# Shaping a nanobody against BrxF

The target is BrxF, a P-loop-containing protein of the BREX-3 system in Bacillota. The site considered here is a largely helical surface bordered by strands and loops.

Target sequence: MGTVIKRRDFTAVVRQARQGVFVLAQKLTVPIDAPAVNVGMLLGEAALTAKSRNAPIDIAHTLDTILGQESHDIILENTDILFSPEYGLDVIKMLLQIGRNQRFYLMWPGEITGDKLTYSEPDRFDYKEYNIKDYVDTYVVLR

Starting nanobody (VHH): QVQLVESGGGLVQPGRSLRLSCAASGYTGRLAYAAWYRQAPGKQRELVASIFDDGMAYYADSVKGRFTISRDNGKNTVYLQMNSLKPEDTAVYYCNVNGLNYWGQGTQVTVSS

In silico complex, binder last:
Amino acid sequence: MGTVIKRRDFTAVVRQARQGVFVLAQKLTVPIDAPAVNVGMLLGEAALTAKSRNAPIDIAHTLDTILGQESHDIILENTDILFSPEYGLDVIKMLLQIGRNQRFYLMWPGEITGDKLTYSEPDRFDYKEYNIKDYVDTYVVLR
Amino acid sequence: QVQLVESGGGLVQPGRSLRLSCAASGYTGRLAYAAWYRQAPGKQRELVASIFDDGMAYYADSVKGRFTISRDNGKNTVYLQMNSLKPEDTAVYYCNVNGLNYWGQGTQVTVSS
Repeated sequence: MGTVIKRRDFTAVVRQARQGVFVLAQKLTVPIDAPAVNVGMLLGEAALTAKSRNAPIDIAHTLDTILGQESHDIILENTDILFSPEYGLDVIKMLLQIGRNQRFYLMWPGEITGDKLTYSEPDRFDYKEYNIKDYVDTYVVLR
Repeated sequence: QVQLVESGGGLVQPGRSLRLSCAASGYTGRLAYAAWYRQAPGKQRELVASIFDDGMAYYADSVKGRFTISRDNGKNTVYLQMNSLKPEDTAVYYCNVNGLNYWGQGTQVTVSS
């Protein structure tokens, strides 16, 4: 299922993966030559656009529309908005569904401990945990 | 390599019009989302207008009714028609496409009597 990989193995694993979500610590440097999408900026603007039509924002549809136009490899930055409790998203599941033939490099906004990913703090309303073993085609990249 | 080239700015008197253009060269994807931002000296870059490929558009309150965003999907080009220009519209205008973290040099719009 989901796998923890070392930074030194990153390139080899990526070359063999036809699709996937690669979860990266914010400051981890790996060799990625791909366009970067500022997710927070995009979705903030999409929300304003939806408001002007008096309609709710559909996060998954908006990202599917935009990211489906991009290259096979895409860096996702500024992703905190995806974890807002009001959207009720399983972020990793959503990204796997959108990127059936793409590799997403997700700059993780929280903590990474082995195969466990956390967002926010346990006593906060927006706290979230992910166990990558619950997901196919998901890779956590450690030092 | 994607490059965004903004053009059409200039010095105009209040009440006049300008039409800005943005060309996304080297970009092979479709323009599903496009936006115009502006930045006045000493201020943060602010969203002016945006548009999705279904024609759904947003306008900041300060420009609503005066500015119109549009796009030409066949040419990967985004436009901003700016009517009834005011001194407060003076800024460098930047476009963005698909939320990509690429920014051009922008085009200067100066509205002064």

Residues are numbered sequentially along each chain, not by an antibody scheme. All structures and binding outcomes here are computed predictions, with no experimental measurements behind them. Each trial makes its swaps in the baseline, the best design so far.

## The three binding loops

Problem 1. The starting nanobody has no reliable placement on BrxF, so the contacts of its CDR3 residue Asn96 are unknown. Does Asn96→Tyr leave binding intact?

Solution. No, it is predicted to impair binding and is dropped. The placement stays uncertain, so contacts offer no explanation.

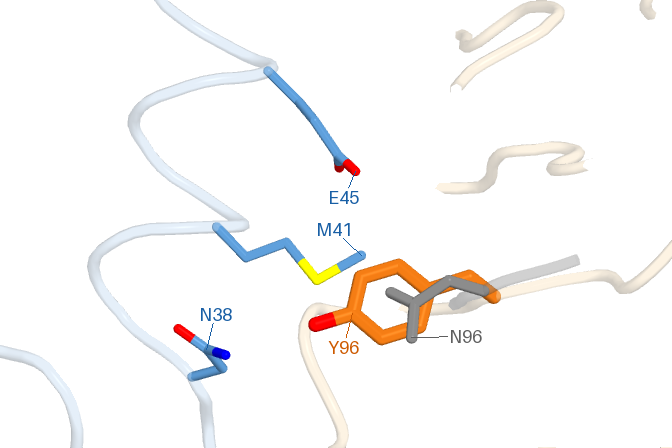
Asn96→Tyr, with the old side chain in gray, the new one in orange, and target residues Asn38, Met41 and Glu45 in blue. Dashes in these pictures mark polar contacts in a single prediction; the description keeps to bonds found in a majority of the models.

Problem 2. Binder Tyr27, in CDR1, likewise has no known partners. Does Tyr27→Asn favour binding or disfavour it?

Solution. It disfavours predicted binding, and Tyr27 stays. Without a settled complex, the role of the lost ring is unclear.

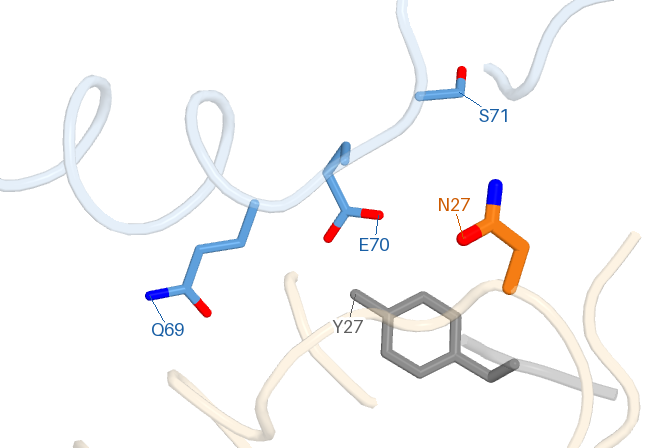
Tyr27→Asn, shown with target Gln69, Glu70 and Ser71.

Problem 3. State how Gly99→Tyr, at a CDR3 position with undefined contacts, alters the interaction between binder and target.

Solution. The modelled interaction is diminished, and the swap is discarded. No dependable placement emerges, though the loop may need glycine's flexibility or small size.

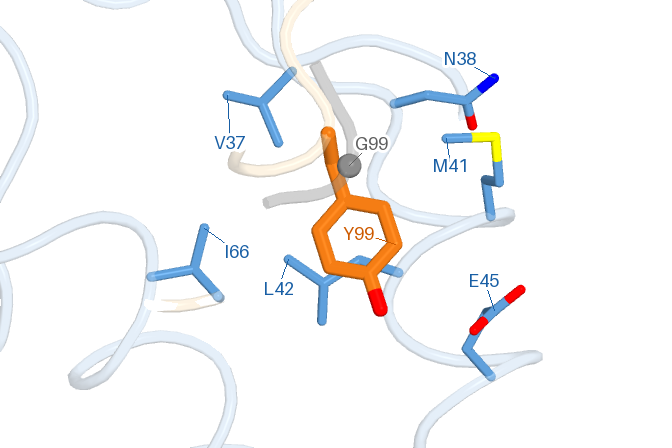
Gly99→Tyr, with target residues including Asn38, Met41, Leu42 and Glu45.

Problem 4. Neither Arg30 in CDR1 nor Tyr58 in CDR2 has assignable contacts. Does Arg30→Leu/Tyr58→Phe leave binding intact?

Solution. No, predicted binding suffers, and the baseline stands. A charge and a hydroxyl go together, and the unresolved complex implicates neither in particular.

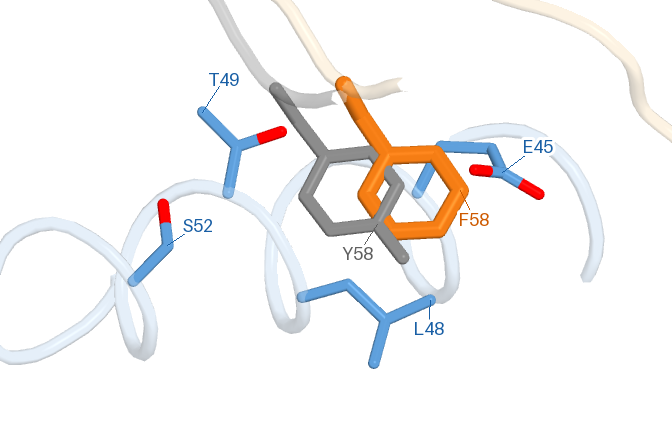
Tyr58→Phe, shown with target Glu45, Leu48, Thr49 and Ser52.

Problem 5. The partners of binder Arg30 and Gly99 remain unknown. Does Arg30→Ile/Gly99→Asn favour binding or disfavour it?

Solution. The pair is computed to disfavour it and is dropped. There are again no trustworthy contacts to explain why.

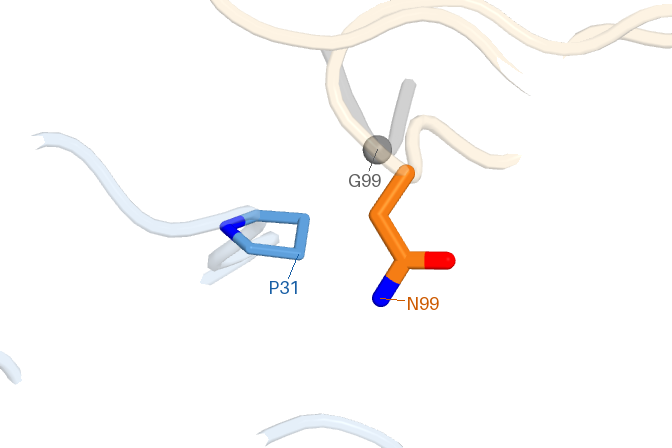
Gly99→Asn with target Pro31, the old binder laid onto the new pose.

## CDR2 and its neighbouring loops

Problem 6. Binder Phe52 sits in CDR2, with no established contacts. State how Phe52→Ile alters the interaction.

Solution. The predicted interaction is enhanced, and this design becomes the baseline. The nanobody now takes a defined position, with Ile52 against target Ile66. A smaller, branched hydrophobic side chain probably fits this helical surface more easily than a ring.

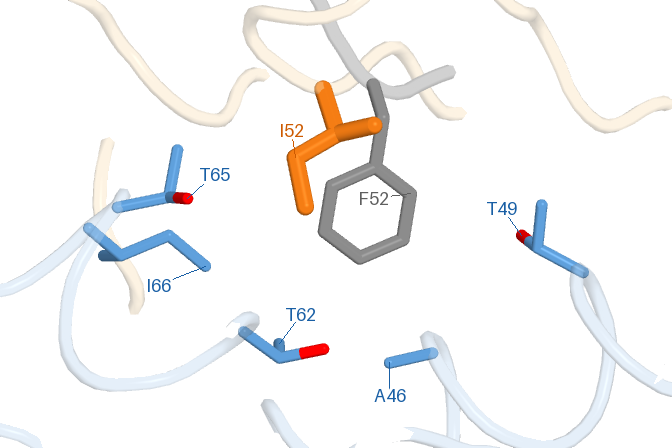
Phe52→Ile, shown with target Ala46, Thr49, Thr62, Thr65 and Ile66.

Problem 7. Binder Tyr58 now rests against target Leu48 and Thr49, while binder Gly99 hydrogen-bonds to target Asn38, backbone to backbone. Does Tyr58→Thr/Gly99→Asp leave binding intact?

Solution. No, it severely impairs predicted binding, and neither swap is kept. The defined placement is lost. Removing the ring from Leu48 or forcing a charge into a close backbone contact could each be responsible.

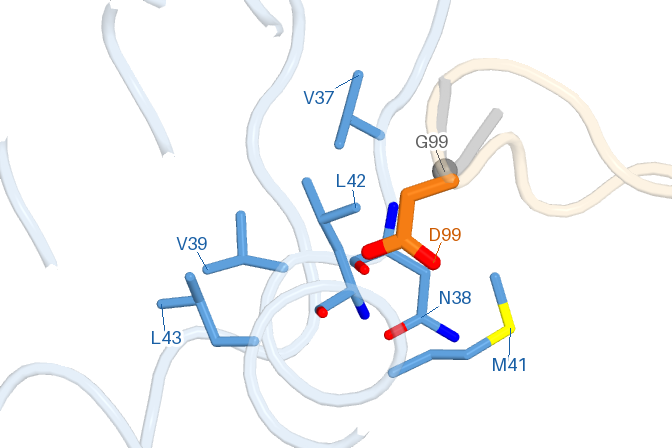
Gly99→Asp, with the variant laid onto the earlier design's pose and target residues including Asn38, Met41 and Leu42.

Problem 8. Asp54 in CDR2 has no lasting target contact, and binder Gly99 pairs with the backbone of target Asn38. Does Asp54→Ile/Gly99→Thr favour binding or disfavour it?

Solution. It strongly disfavours modelled binding, so the baseline holds. The nanobody can no longer be placed reliably. Branched threonine may distort the backbone pairing, although an exposed isoleucine could also unsettle CDR2.

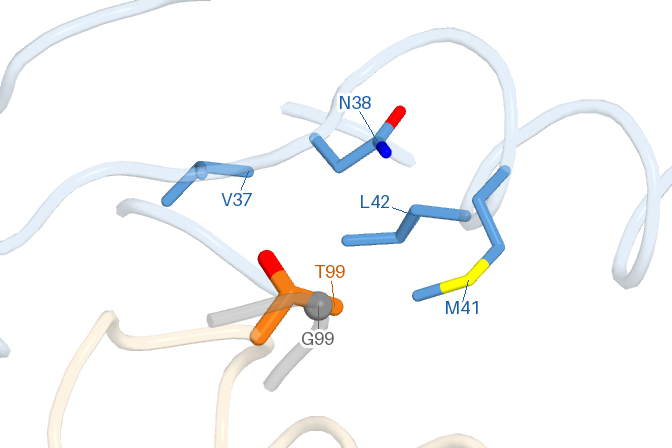
Gly99→Thr, shown with target Val37, Asn38, Met41 and Leu42.

Problem 9. Tyr33 in CDR1 lies against target Leu42, Glu45 and Ile66, and Met56 in CDR2 touches target Arg53. State how Tyr33→Phe/Met56→Ser alters the interaction.

Solution. The predicted interaction is greatly enhanced, and both swaps join the baseline. Phe33 nestles among target Leu42, Thr62, Thr65 and Ile66, while Ser56 keeps the Arg53 contact and adds a hydrogen bond to it. Elsewhere, binder Tyr27 gains a hydrogen bond to target Gln69, and binder Ser50 and Ile52 meet target Glu45 and Thr49, respectively.

A ring without a hydroxyl plausibly suits the largely nonpolar patch, and serine offers arginine a polar partner. Their contributions cannot be separated.

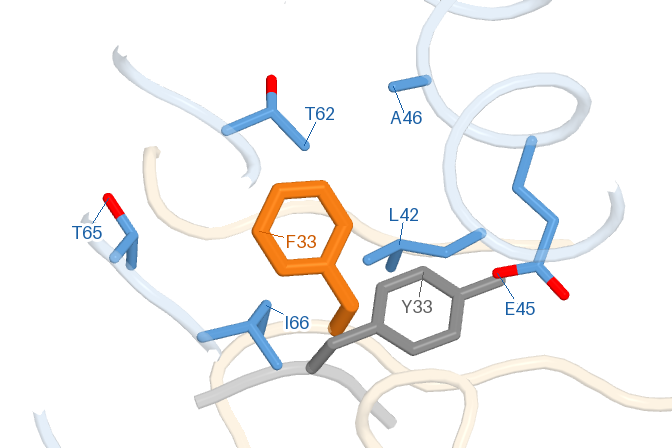
Tyr33→Phe, with target residues including Leu42, Thr62, Thr65 and Ile66.

## The edges of the site

Problem 10. Asn101 in CDR3 touches target Ala36, shares a backbone hydrogen bond with it, and also hydrogen-bonds to target Glu77. Does Asn101→Ser leave binding intact?

Solution. Yes, predicted binding is essentially untouched, and the baseline keeps Asn101. Serine makes the same contacts, suggesting that either small polar residue serves.

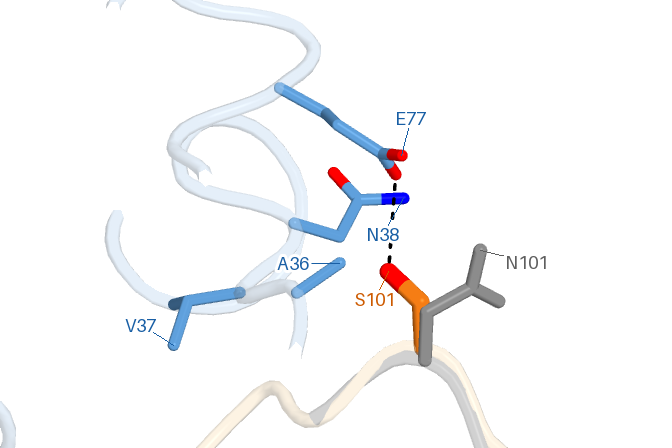
Asn101→Ser, shown with target Ala36, Val37, Asn38 and Glu77.

Problem 11. Binder Tyr27 hydrogen-bonds to target Gln69 and Glu70 and leans on the latter. Tyr102 in CDR3 only grazes target Pro35. Does Tyr27→Trp/Tyr102→Phe favour binding or disfavour it?

Solution. It disfavours computed binding and is set aside. Neither new ring holds a steady target contact. Losing the hydrogen bonds of Tyr27 seems the likelier cost, but this trial does not isolate it.

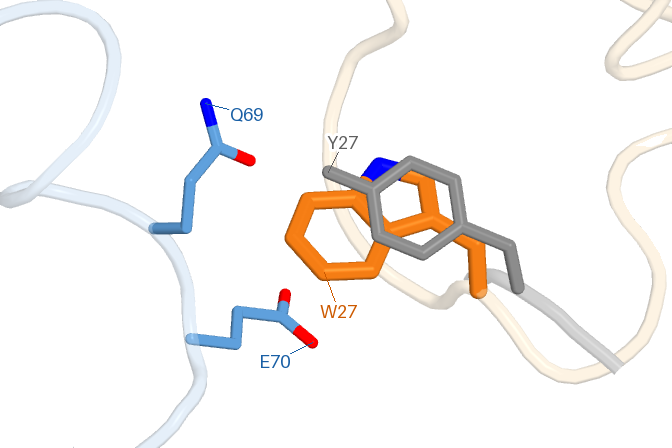
Tyr27→Trp, shown with target Gln69 and Glu70.

## The helical face and the adjoining strand

Problem 12. Binder Ile52 touches target Thr49, and binder Gly99 has its backbone bond to target Asn38. State how Ile52→Leu/Gly99→Gln alters the interaction.

Solution. The predicted interaction is diminished, and both swaps are dropped. Leu52 reaches target Ala46, Thr49 and Ala50. Gln99 keeps the backbone bond, touches target Met41 and Leu42, and hydrogen-bonds to Glu45.

CDR1 contacts change too: binder Arg30 and Ala32 meet target Thr65, and Ala32 also meets Ile66. However, Arg30 loses its backbone bond to target Gln69, and binder Phe33 leaves target Thr62. The added contacts may come at the price of a poorer fit for CDR1.

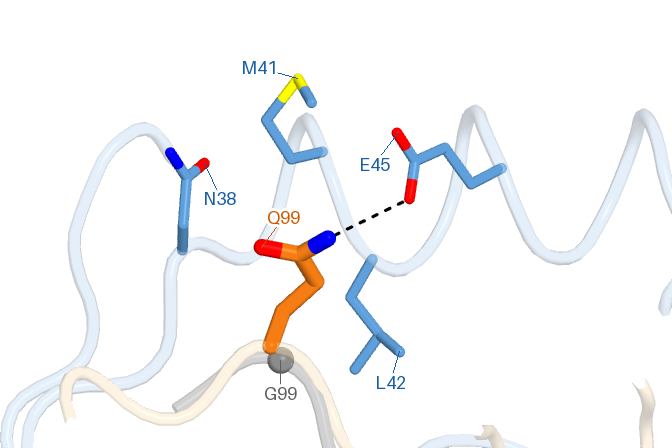
Gly99→Gln, shown with target Asn38, Met41, Leu42 and Glu45.

Problem 13. In CDR2, Ser50 sits against target Glu45, and Tyr58 covers target Leu48 and Thr49. Does Ser50→Arg/Tyr58→Phe leave binding intact?

Solution. No, predicted binding falls sharply, and the baseline stands. No reliable complex remains. Arginine could in principle pair with glutamate, but may be too bulky here. The lost hydroxyl may matter too, since Tyr58→Phe also features in the setback of trial 4.

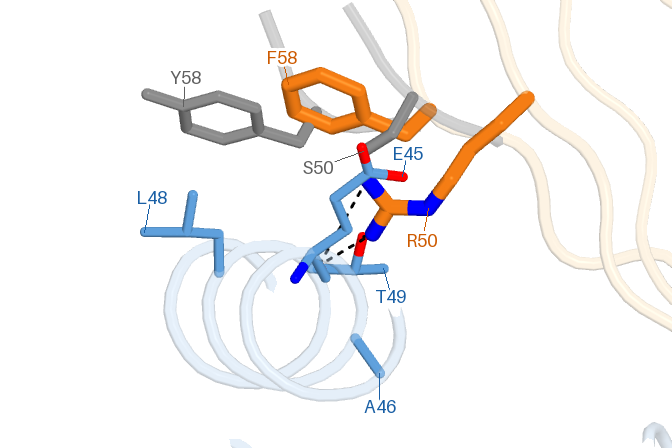
Ser50→Arg/Tyr58→Phe, shown with target Glu45, Ala46, Leu48 and Thr49.

Problem 14. Asp53 in CDR2 brushes target Thr65, while binder Gly99 bonds to the backbone of target Asn38. Does Asp53→Asn/Gly99→Pro favour binding or disfavour it?

Solution. It is predicted to disfavour binding heavily and is rejected. The placement becomes uncertain. Proline restricts the backbone and lacks an amide hydrogen, so it may break the pairing with Asn38, though the lost charge at binder position 53 could contribute.

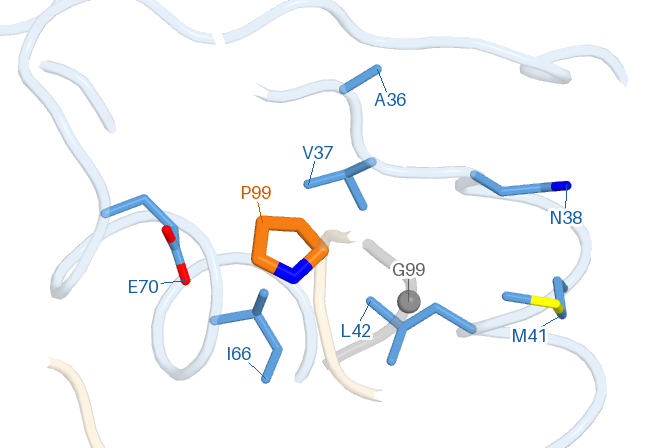
Gly99→Pro, with the variant laid onto the earlier design's pose and target residues including Val37, Asn38 and Met41.

## The target's loops

Problem 15. Gly29 in CDR1 makes only glancing contact with target Gln69, as binder Tyr102 does with target Pro35. State how Gly29→Arg/Tyr102→Leu alters the interaction.

Solution. The modelled interaction is enhanced, and both swaps are kept. Arg29 lies along target Gln69 and Glu70, hydrogen-bonding to the backbone of the first and forming a salt bridge with the second. Leu102 has no steady contact, and binder Tyr27 loses its bond to Gln69. The new charge pairing is a plausible source of the gain, but neither swap is tested alone.

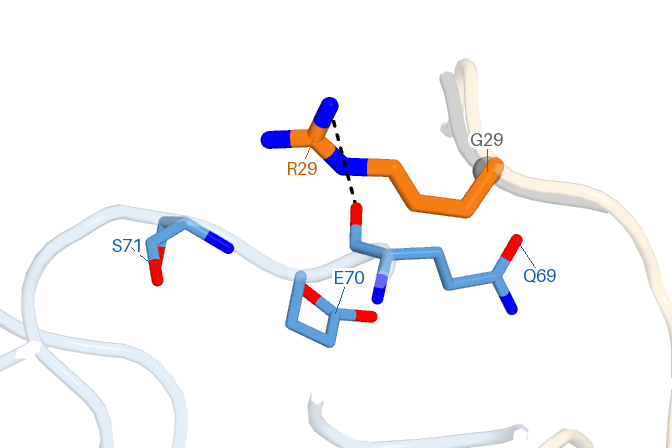
Gly29→Arg, shown with target Gln69, Glu70 and Ser71.

## The whole interface

The best design overall carries Gly29→Arg/Tyr33→Phe/Phe52→Ile/Met56→Ser/Tyr102→Leu. It is predicted to bind far better than the start, with a confidently modelled interface.

Final sequence: QVQLVESGGGLVQPGRSLRLSCAASGYTRRLAFAAWYRQAPGKQRELVASIIDDGSAYYADSVKGRFTISRDNGKNTVYLQMNSLKPEDTAVYYCNVNGLNLWGQGTQVTVSS

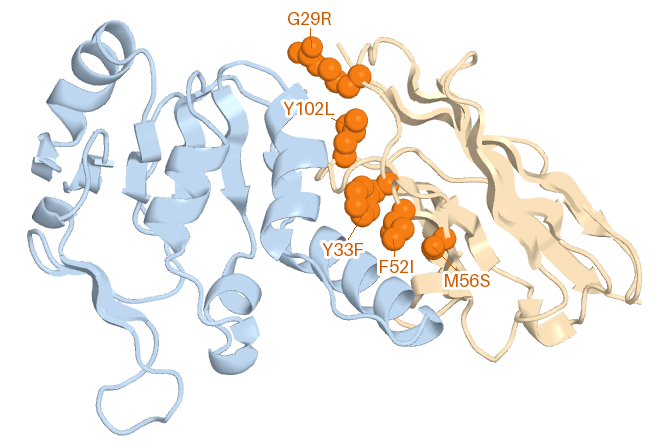
The final complex, with the target in pale blue, the binder in pale orange, and side chains that differ from the start as orange spheres.

On the target's helices, the predictions favour hydrophobic side chains of fitting size: binder Phe33 against Leu42 and Ile66, Ile52 against Thr49, and Tyr58 over Leu48. Small polar residues accompany them, with binder Ser50 at target Glu45 and Thr49, and Ser56 at Arg53. The framework takes part too, as its Tyr37 and Trp103 cover target Met41 and Tyr37 hydrogen-bonds to Glu45.

At the edges, the predictions favour polar partners. Binder Tyr27, positively charged Arg29 and the Arg30 backbone engage target Gln69 and Glu70. In CDR3, Gly99 and either asparagine or serine at position 101 pair with the backbones of target Asn38 and Ala36, respectively.

The predictions argue against replacing binder Gly99, since every variant that does so fares worse, though most carry a second swap. They also discourage phenylalanine at position 52, tyrosine at 96 and the loss of Tyr27. Paired swaps cast less certain doubt on arginine at 50 and on replacing Tyr58. Extra contacts alone do not ensure better predicted binding when existing ones are disturbed.